User: The target is a carrier domain-containing protein from Actinomycetes.

Target sequence: MTTTTPLVEQLRALPRPERRSRVEELARTEFRTALLMSEDEDVPLDQNYFDLGLTSLRVTEIKQRLEAQLGCAIDTAVLFAVPTLGRLVEYLQNEILPKLTGEATAAQPKAASTVPAGRKALVTDLLNDLYKD

Starting nanobody: QVQLVESGGGLVQAGGSLRLSCAASGITLDSARNAWYRQDPGKQRALVARILLRSGTQYDDSVKGRFTISRDNAKNTVHLQMNSLKPEDTAVYYCNAADLQELKSYWGQGTQVTVSS

In silico complex, binder last:
Amino acid sequence: MTTTTPLVEQLRALPRPERRSRVEELARTEFRTALLMSEDEDVPLDQNYFDLGLTSLRVTEIKQRLEAQLGCAIDTAVLFAVPTLGRLVEYLQNEILPKLTGEATAAQPKAASTVPAGRKALVTDLLNDLYKD
Amino acid sequence: QVQLVESGGGLVQAGGSLRLSCAASGITLDSARNAWYRQDPGKQRALVARILLRSGTQYDDSVKGRFTISRDNAKNTVHLQMNSLKPEDTAVYYCNAADLQELKSYWGQGTQVTVSS
């Protein structure tokens, strides 16, 4: 379950391309601060951020701050399995942002679906009915 | 008290070389992230080169292939070898050490590099 925060209200008011940019900048800002980088410094998207100097504790703190601002849980595995800013931004843009703004697609929202085609269509319809008021 | 002292700046003709040095006391550079930044008048400091905490280096695109950052752990110094200097490289250069466990960043006083055409 997600909680509406002031940031989520701002995201919903933006045009769709600006929502993605806003979420990317949110993540970039958290990493610049944690890495003691300048406000305008470019955090490399593909660099392992443990090589840049983050610790597991600092990554967990970033996760918690992002969760508070977005009002929803972030999968811990995203931050530690492939520990790059680019992976996190991709996750926030493609998995979290649609949940916050109601823009989930009707089919195949992620490549991780292993449900057979017939069942997937049925399950999707049932879930949509359950979450509609 | 942590102190970083830069040296090796000066006036040099375009195409020349300089080697900047930064001597540290009160901190072990090996345990911090080390970098050189530059500052132009009226602007924020901009990254020139960085030694990553675990392994690797980063360079601003304008200096790749011309500048090399290195650290001498025995002397507790970090260096910036500046080759093929251009007038655009003229700036004050600052040594930086970032302690990401304590969330403290330390800066030297800066050393002027001036490249004449």
């Amino acid at each position: 379950m997600t909680t509406t925060t002031p940031l989520v209200e701002q995201l919903r008011a933006l045009p769709r391309p600006e929502r993605r940019s806003r979420v990317e900048e949110l993540a970039r800002t958290e990493f610049r601060t944690a890495l003691l980088m300048s406000e305008d410094e470019d955090v490399p998207l593909d660099q392992n951020y443990f090589d840049l100097g983050l610790t597991s504790l600092r990554v967990t703190e970033i996760k918690q701050r992002l969760e508070a601002q977005l009002g929803c849980a972030i999968d811990t595995a995203v931050l530690f399995a492939v520990p790059t800013l680019g992976r996190l931004v991709e996750y926030l843009q493609n998995e979290i942002l649609p949940k916050l703004t109601g823009e989930a697609t009707a089919a195949q929202p992620k490549a991780a679906s292993t449900v057979p085609a017939g069942r997937k269509a049925l399950v999707t319809d049932l879930l949509n009915d359950l979450y509609k008021d | 008290q942590v102190q970083l002292v830069e040296s090796g700046g000066g006036l040099v003709q375009a195409g020349g070389s300089l080697r900047l040095s930064c001597a540290a006391s009160g901190i072990t550079l090996d345990s911090a992230r080390n970098a050189w930044y530059r500052q132009d008048p009226g602007k924020q400091r901009a990254l020139v080169a960085r030694i990553l905490l675990r392994s690797g280096t980063q360079y601003d695109d304008s200096v790749k292939g011309r500048f090399t950052i290195s650290r001498d752990n025995a002397k507790n110094t970090v260096h910036l070898q500046m080759n093929s200097l251009k007038p655009e490289d003229t700036a004050v250069y600052y040594c930086n050490a970032a302690d990401l466990q304590e969330l403290k960043s330390y800066w030297g006083q800066g050393t002027q590099v001036t490249v004449s055409s």

Model: Every structure and effect on binding here is computed, a presumably reasonable guess from a prediction model rather than a measurement.

User: Numbering sequentially along each chain, what do the nanobody mutations Arg33Met in CDR1 and Leu103Gln in CDR3 do?

Model: Predicted binding is stronger. Arg33 hydrogen-bonds to the backbone of target Leu35 and Leu52, whereas Met33 makes nonpolar contact with Leu35. Gln103 rests against target Arg58, as the leucine does, and its amide adds a hydrogen bond to the target's Ala34 backbone. Nearby, a backbone bond with target Asp51 passes from binder Leu53 to Arg54. Either mutation could explain the gain, and both enter the parent sequence.

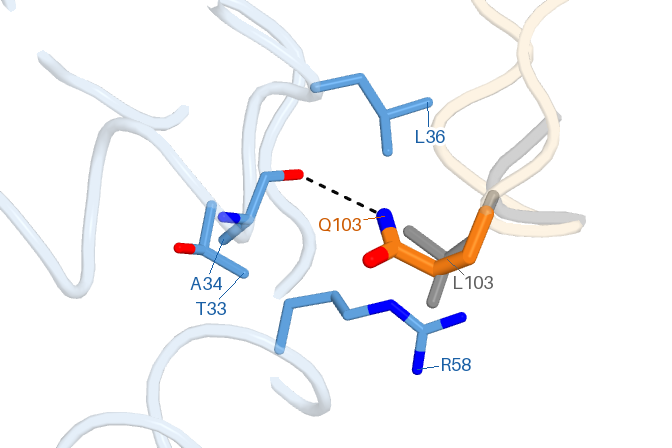
Leu103Gln, with the old side chain gray, the new one orange, and target Thr33, Ala34, Leu36 and Arg58 blue. Here and below, any dashes link polar atoms that lie close in one sampled model; the description keeps to bonds found in a majority of the models.

User: What about Leu52Val in CDR2?

Model: The modelled interaction gets weaker. Valine still touches the target's own Leu52, but the pose shifts: binder Leu53 leaves target Gly53, and binder Arg54 loses its backbone bond to Asp51. The shorter side chain may seat the loop less well, so leucine stays.

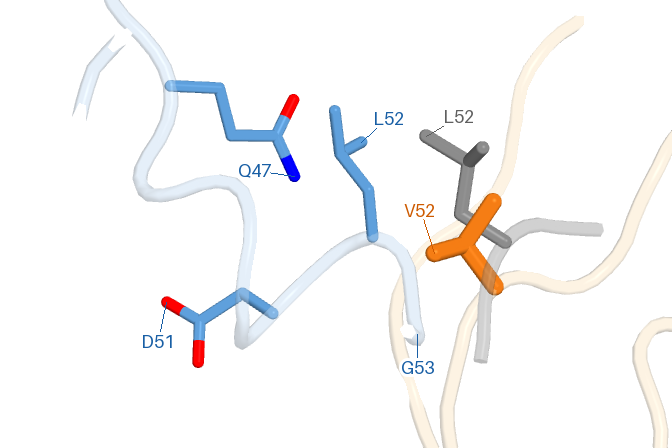
Binder Leu52Val beside target Gln47, Asp51, Leu52 and Gly53.

User: And Leu53Ile with Ser55Gly, in the same loop?

Model: This pair is predicted to impair binding. Leu53's contact with target Gly53 disappears, as does Ser55's faint contact with target Gln47 and Asp51. Binder Arg54 again loses its backbone bond. Glycine's flexibility might loosen the loop, though this variant cannot separate the two mutations. Neither is kept.

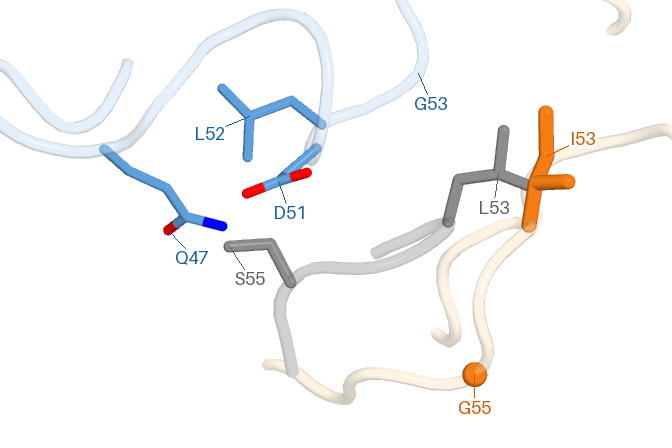
Leu53Ile and Ser55Gly near target Gln47, Asp51, Leu52 and Gly53.

User: How does Arg50His with Gln58Tyr fare, also in CDR2?

Model: Predicted affinity falls sharply, and no reliable pose emerges. In the parent sequence, Arg50 lies against target Met37 and forms a salt bridge with Glu41, while Gln58 only grazes target Met37, Asp42 and Pro44. Histidine is shorter than arginine and mostly uncharged, so losing the bridge is a plausible cause, but the bulky tyrosine may contribute. Both are dropped.

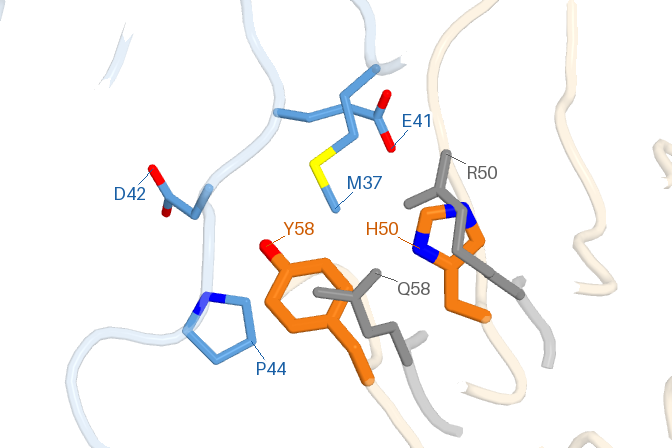
Arg50His and Gln58Tyr with target Met37, Glu41, Asp42 and Pro44.

User: What does Leu53Ile do alone?

Model: Predicted binding is essentially unchanged. Isoleucine, similar in size and just as nonpolar, touches target Gly53 as leucine does. That suggests the earlier loss came from Ser55Gly, alone or in combination. The parent sequence keeps Leu53.

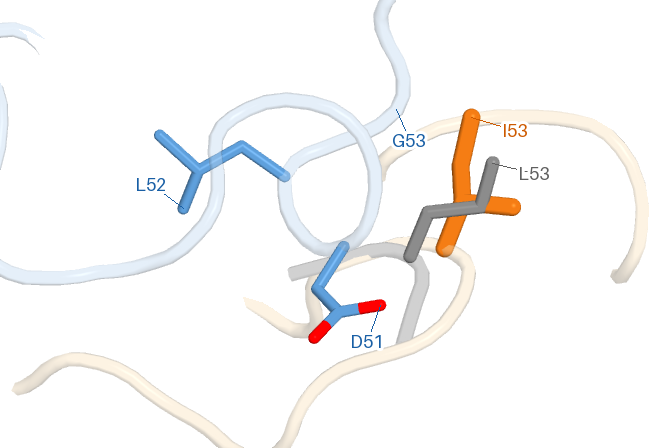
Leu53Ile next to target Asp51, Leu52 and Gly53.

User: What happens with Leu100Phe and Gln103Phe in CDR3?

Model: The predicted effect is negative. Phe100 keeps leucine's contacts with target Leu35 and Leu36 but loses Gly53. Phe103 lies against target Ala34, Leu36 and Arg58, yet its ring cannot make glutamine's hydrogen bond to the Ala34 backbone. The extra nonpolar surface apparently fails to compensate, and the variant is set aside.

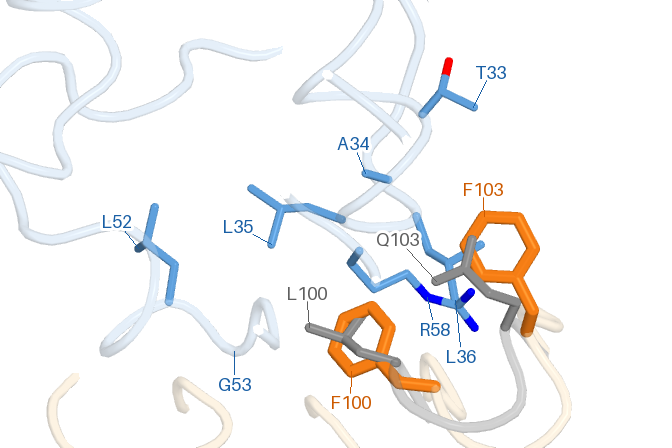
Leu100Phe and Gln103Phe among target Ala34, Leu35, Leu36, Gly53 and Arg58.

User: And Ser55Val in CDR2 with Ala98Phe in CDR3?

Model: The modelled interaction gets much weaker, with no dependable placement of the nanobody. The parent's Ala98 sits against target Leu36, and Ser55 just brushes target Gln47 and Asp51. A ring may not fit where alanine's methyl does, or valine may strain CDR2. Without a pose the cause stays open, and neither is retained.

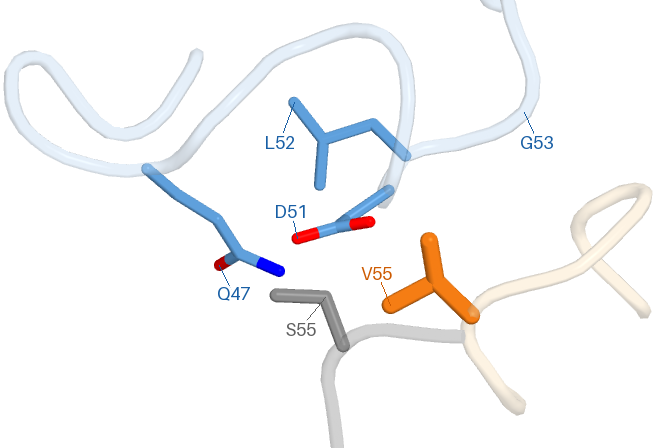
Ser55Val near target Gln47, Asp51, Leu52 and Gly53.

User: What about Leu53His?

Model: Predicted affinity holds about level. Histidine touches target Leu52 in place of Gly53. Since a polar ring does about as well as leucine or isoleucine, this position seems fairly tolerant. The parent sequence stays as it is.

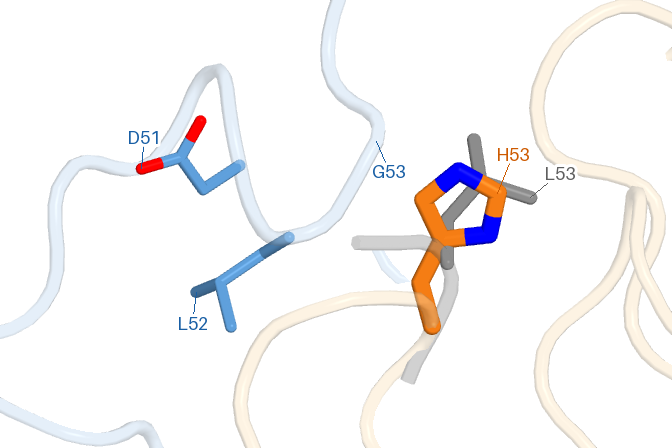
Leu53His beside target Asp51, Leu52 and Gly53.

User: What does Leu100Val do?

Model: It is predicted to improve binding. Valine keeps the contacts with target Leu35 and Gly53 and trades Leu36 for Leu54, while binder Leu53 moves from target Gly53 to Leu52. A compact, branched side chain probably fits these target loops more closely, which would also agree with the result for the Phe100 variant. Val100 joins the parent sequence.

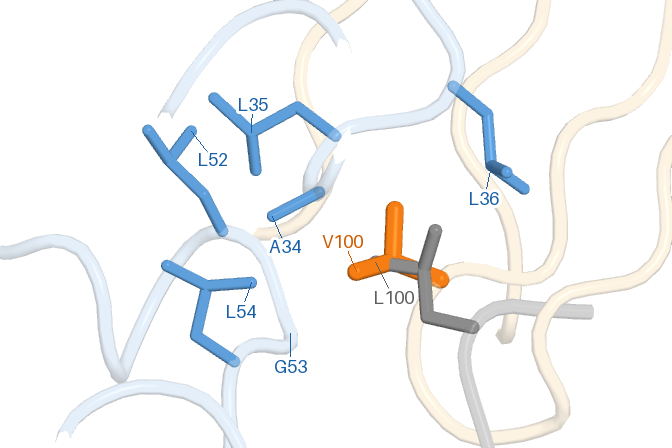
Leu100Val amid target Leu35, Leu36, Gly53 and Leu54.

User: How about Arg50His with Leu53Tyr?

Model: Predicted binding is far weaker, and the pose moves. His50 still touches target Met37, but an ordinary hydrogen bond to Glu41 replaces the salt bridge. Tyr53 spreads over target Asp51, Leu52 and Gly53, where leucine touches only Leu52. Both His50 variants do badly, which points toward the lost charge pair, although tyrosine is not cleared. Neither carries forward.

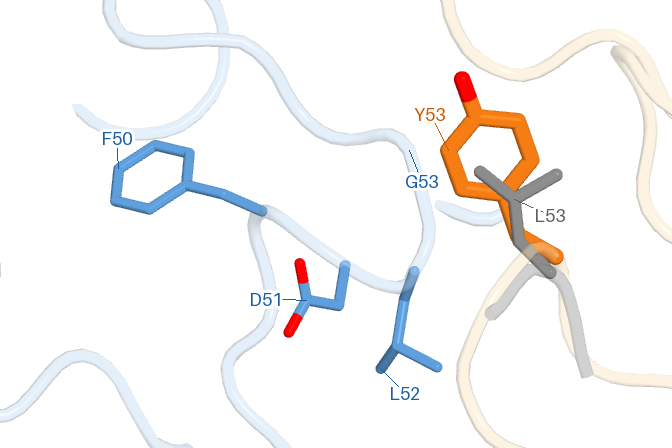
Leu53Tyr with target Phe50, Asp51, Leu52 and Gly53.

User: And Arg54Lys in CDR2 with Val100Leu?

Model: Predicted affinity falls. Lys54 retains the positive charge and the contact with target Asp51, adding a backbone bond to it. Leu100 regains target Leu36 but gives up Leu54. Undoing the favorable valine mutation could account for the loss, so this says little about lysine. Arg54 and Val100 remain.

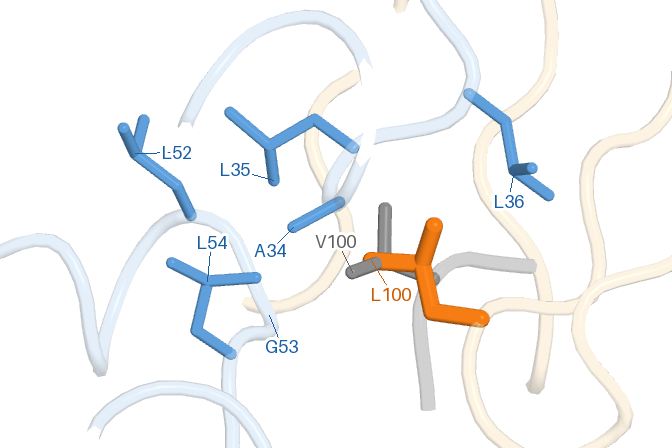
Val100Leu among target Leu35, Leu36, Gly53 and Leu54.

User: What is the effect of Gln58His?

Model: The predicted effect is negative. In the current parent sequence, binder Gln58 hydrogen-bonds to the backbone of target Asp42, whereas histidine makes no lasting contact. The flexible amide presumably reaches that backbone in a way the ring cannot, so glutamine stays.

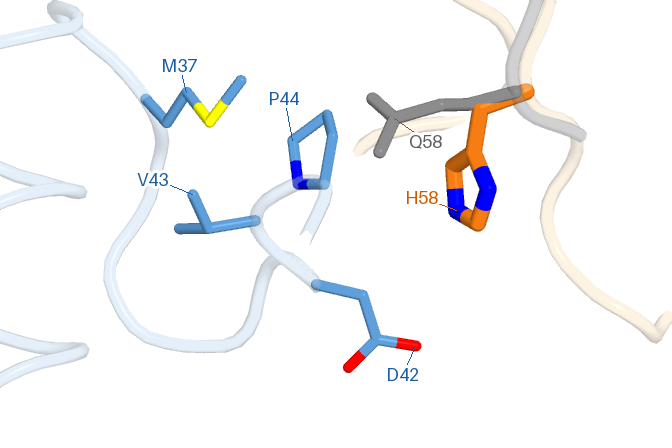
Gln58His near target Met37, Asp42, Val43 and Pro44.

User: What about Ser105Thr in CDR3?

Model: The modelled interaction is about the same. Serine and threonine both only skim target Leu36, so the added methyl probably has little to press against. Binder Met33 picks up a contact with target Met37, without a clear benefit. Ser105 is kept.

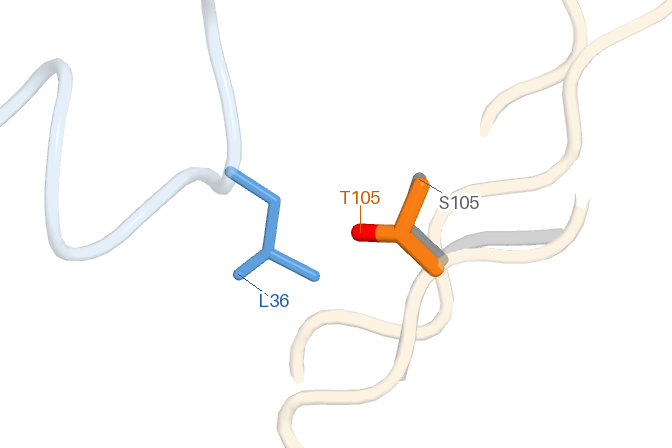
Ser105Thr beside target Leu36.

User: How does Arg50Leu with Gln58Arg do?

Model: This variant is predicted to impair binding severely, and it yields no trustworthy pose. Leucine cannot form Arg50's salt bridge with target Glu41, and the other mutation removes the glutamine that bonds to the target's Asp42 backbone. An arginine at binder position 58 apparently cannot stand in for the one at 50, despite the acidic residues nearby. Both mutations are discarded.

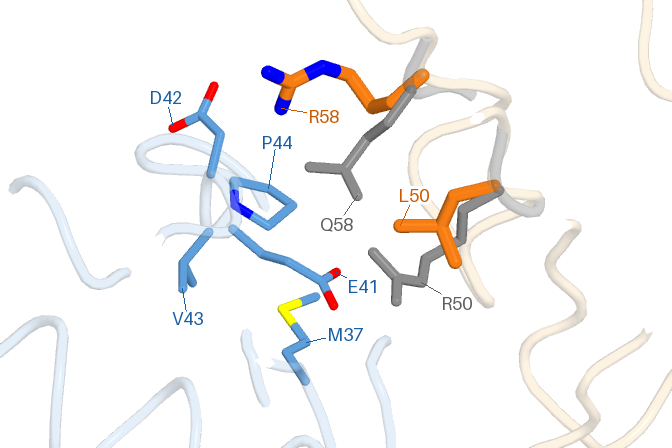
Gln58Arg and Arg50Leu, laid onto the earlier design's pose, with target Met37, Glu41, Asp42 and Pro44.

User: And Leu52Phe with Gly56Phe in CDR2?

Model: Predicted affinity rises. Phe52 keeps leucine's contacts with target Pro44 and Leu52. Gly56 has no stable contact, whereas Phe56 lies against target Pro44 and Gln47. Binder Leu53 also gains a backbone bond with target Leu52 and returns to Gly53, and Met33 reaches target Met37. Aromatic rings often stack well on proline, which may explain the gain, though neither mutation is tested alone. Both enter the parent sequence.

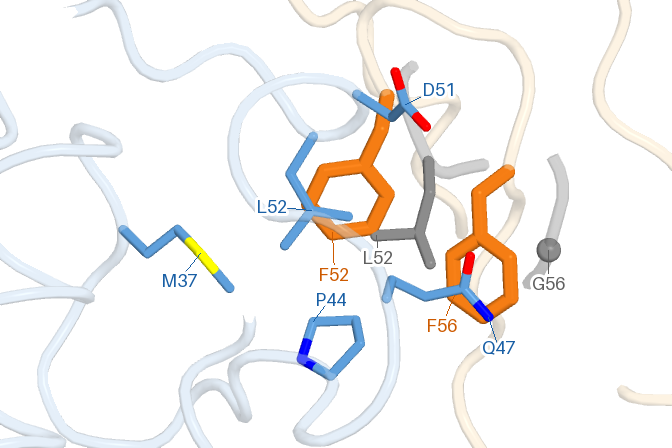
Leu52Phe and Gly56Phe with target Pro44, Gln47, Asp51 and Leu52.

User: Which design comes out best, and what does this target want from a binder?

Model: The best is that last variant, carrying Arg33Met, Leu52Phe, Gly56Phe, Leu100Val and Leu103Gln. Its predicted binding is much stronger than the starting nanobody's, and its interface is modelled with confidence.

Final sequence: QVQLVESGGGLVQAGGSLRLSCAASGITLDSAMNAWYRQDPGKQRALVARIFLRSFTQYDDSVKGRFTISRDNAKNTVHLQMNSLKPEDTAVYYCNAADVQEQKSYWGQGTQVTVSS

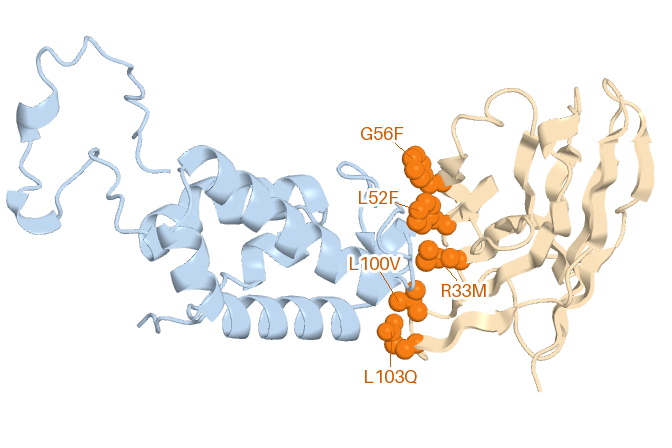
The whole final complex, with the target pale blue, the binder pale orange, and side chains that differ from the start as orange spheres.

The predictions favor specific polar partners for the target's acidic residues and exposed backbone. Binder Arg50 forms a salt bridge with target Glu41, which framework Tyr37 also hydrogen-bonds, and binder Arg54 pairs with target Asp51. The glutamines at binder positions 58 and 103 reach the backbone of target Asp42 and Ala34, while binder Val100 and Gln101 make backbone hydrogen bonds with target Arg58.

Around these, they favor nonpolar side chains sized to each site. Binder Phe52 and Phe56 cover target Pro44, and Met33 meets target Leu35 and Met37. Small side chains suit CDR3, with Ala98 on target Leu36 and Val100 against target Leu35, Gly53 and Leu54. Binder position 53 accepts isoleucine or histidine, and 105 accepts threonine.

On the binder, the predictions argue against valine at 52, histidine at 58 and leucine at 100. Replacing Arg50 accompanies a large predicted loss every time, though always alongside another mutation. With the same caveat, they discourage glycine or valine at 55 and phenylalanine at 98, 100 or 103.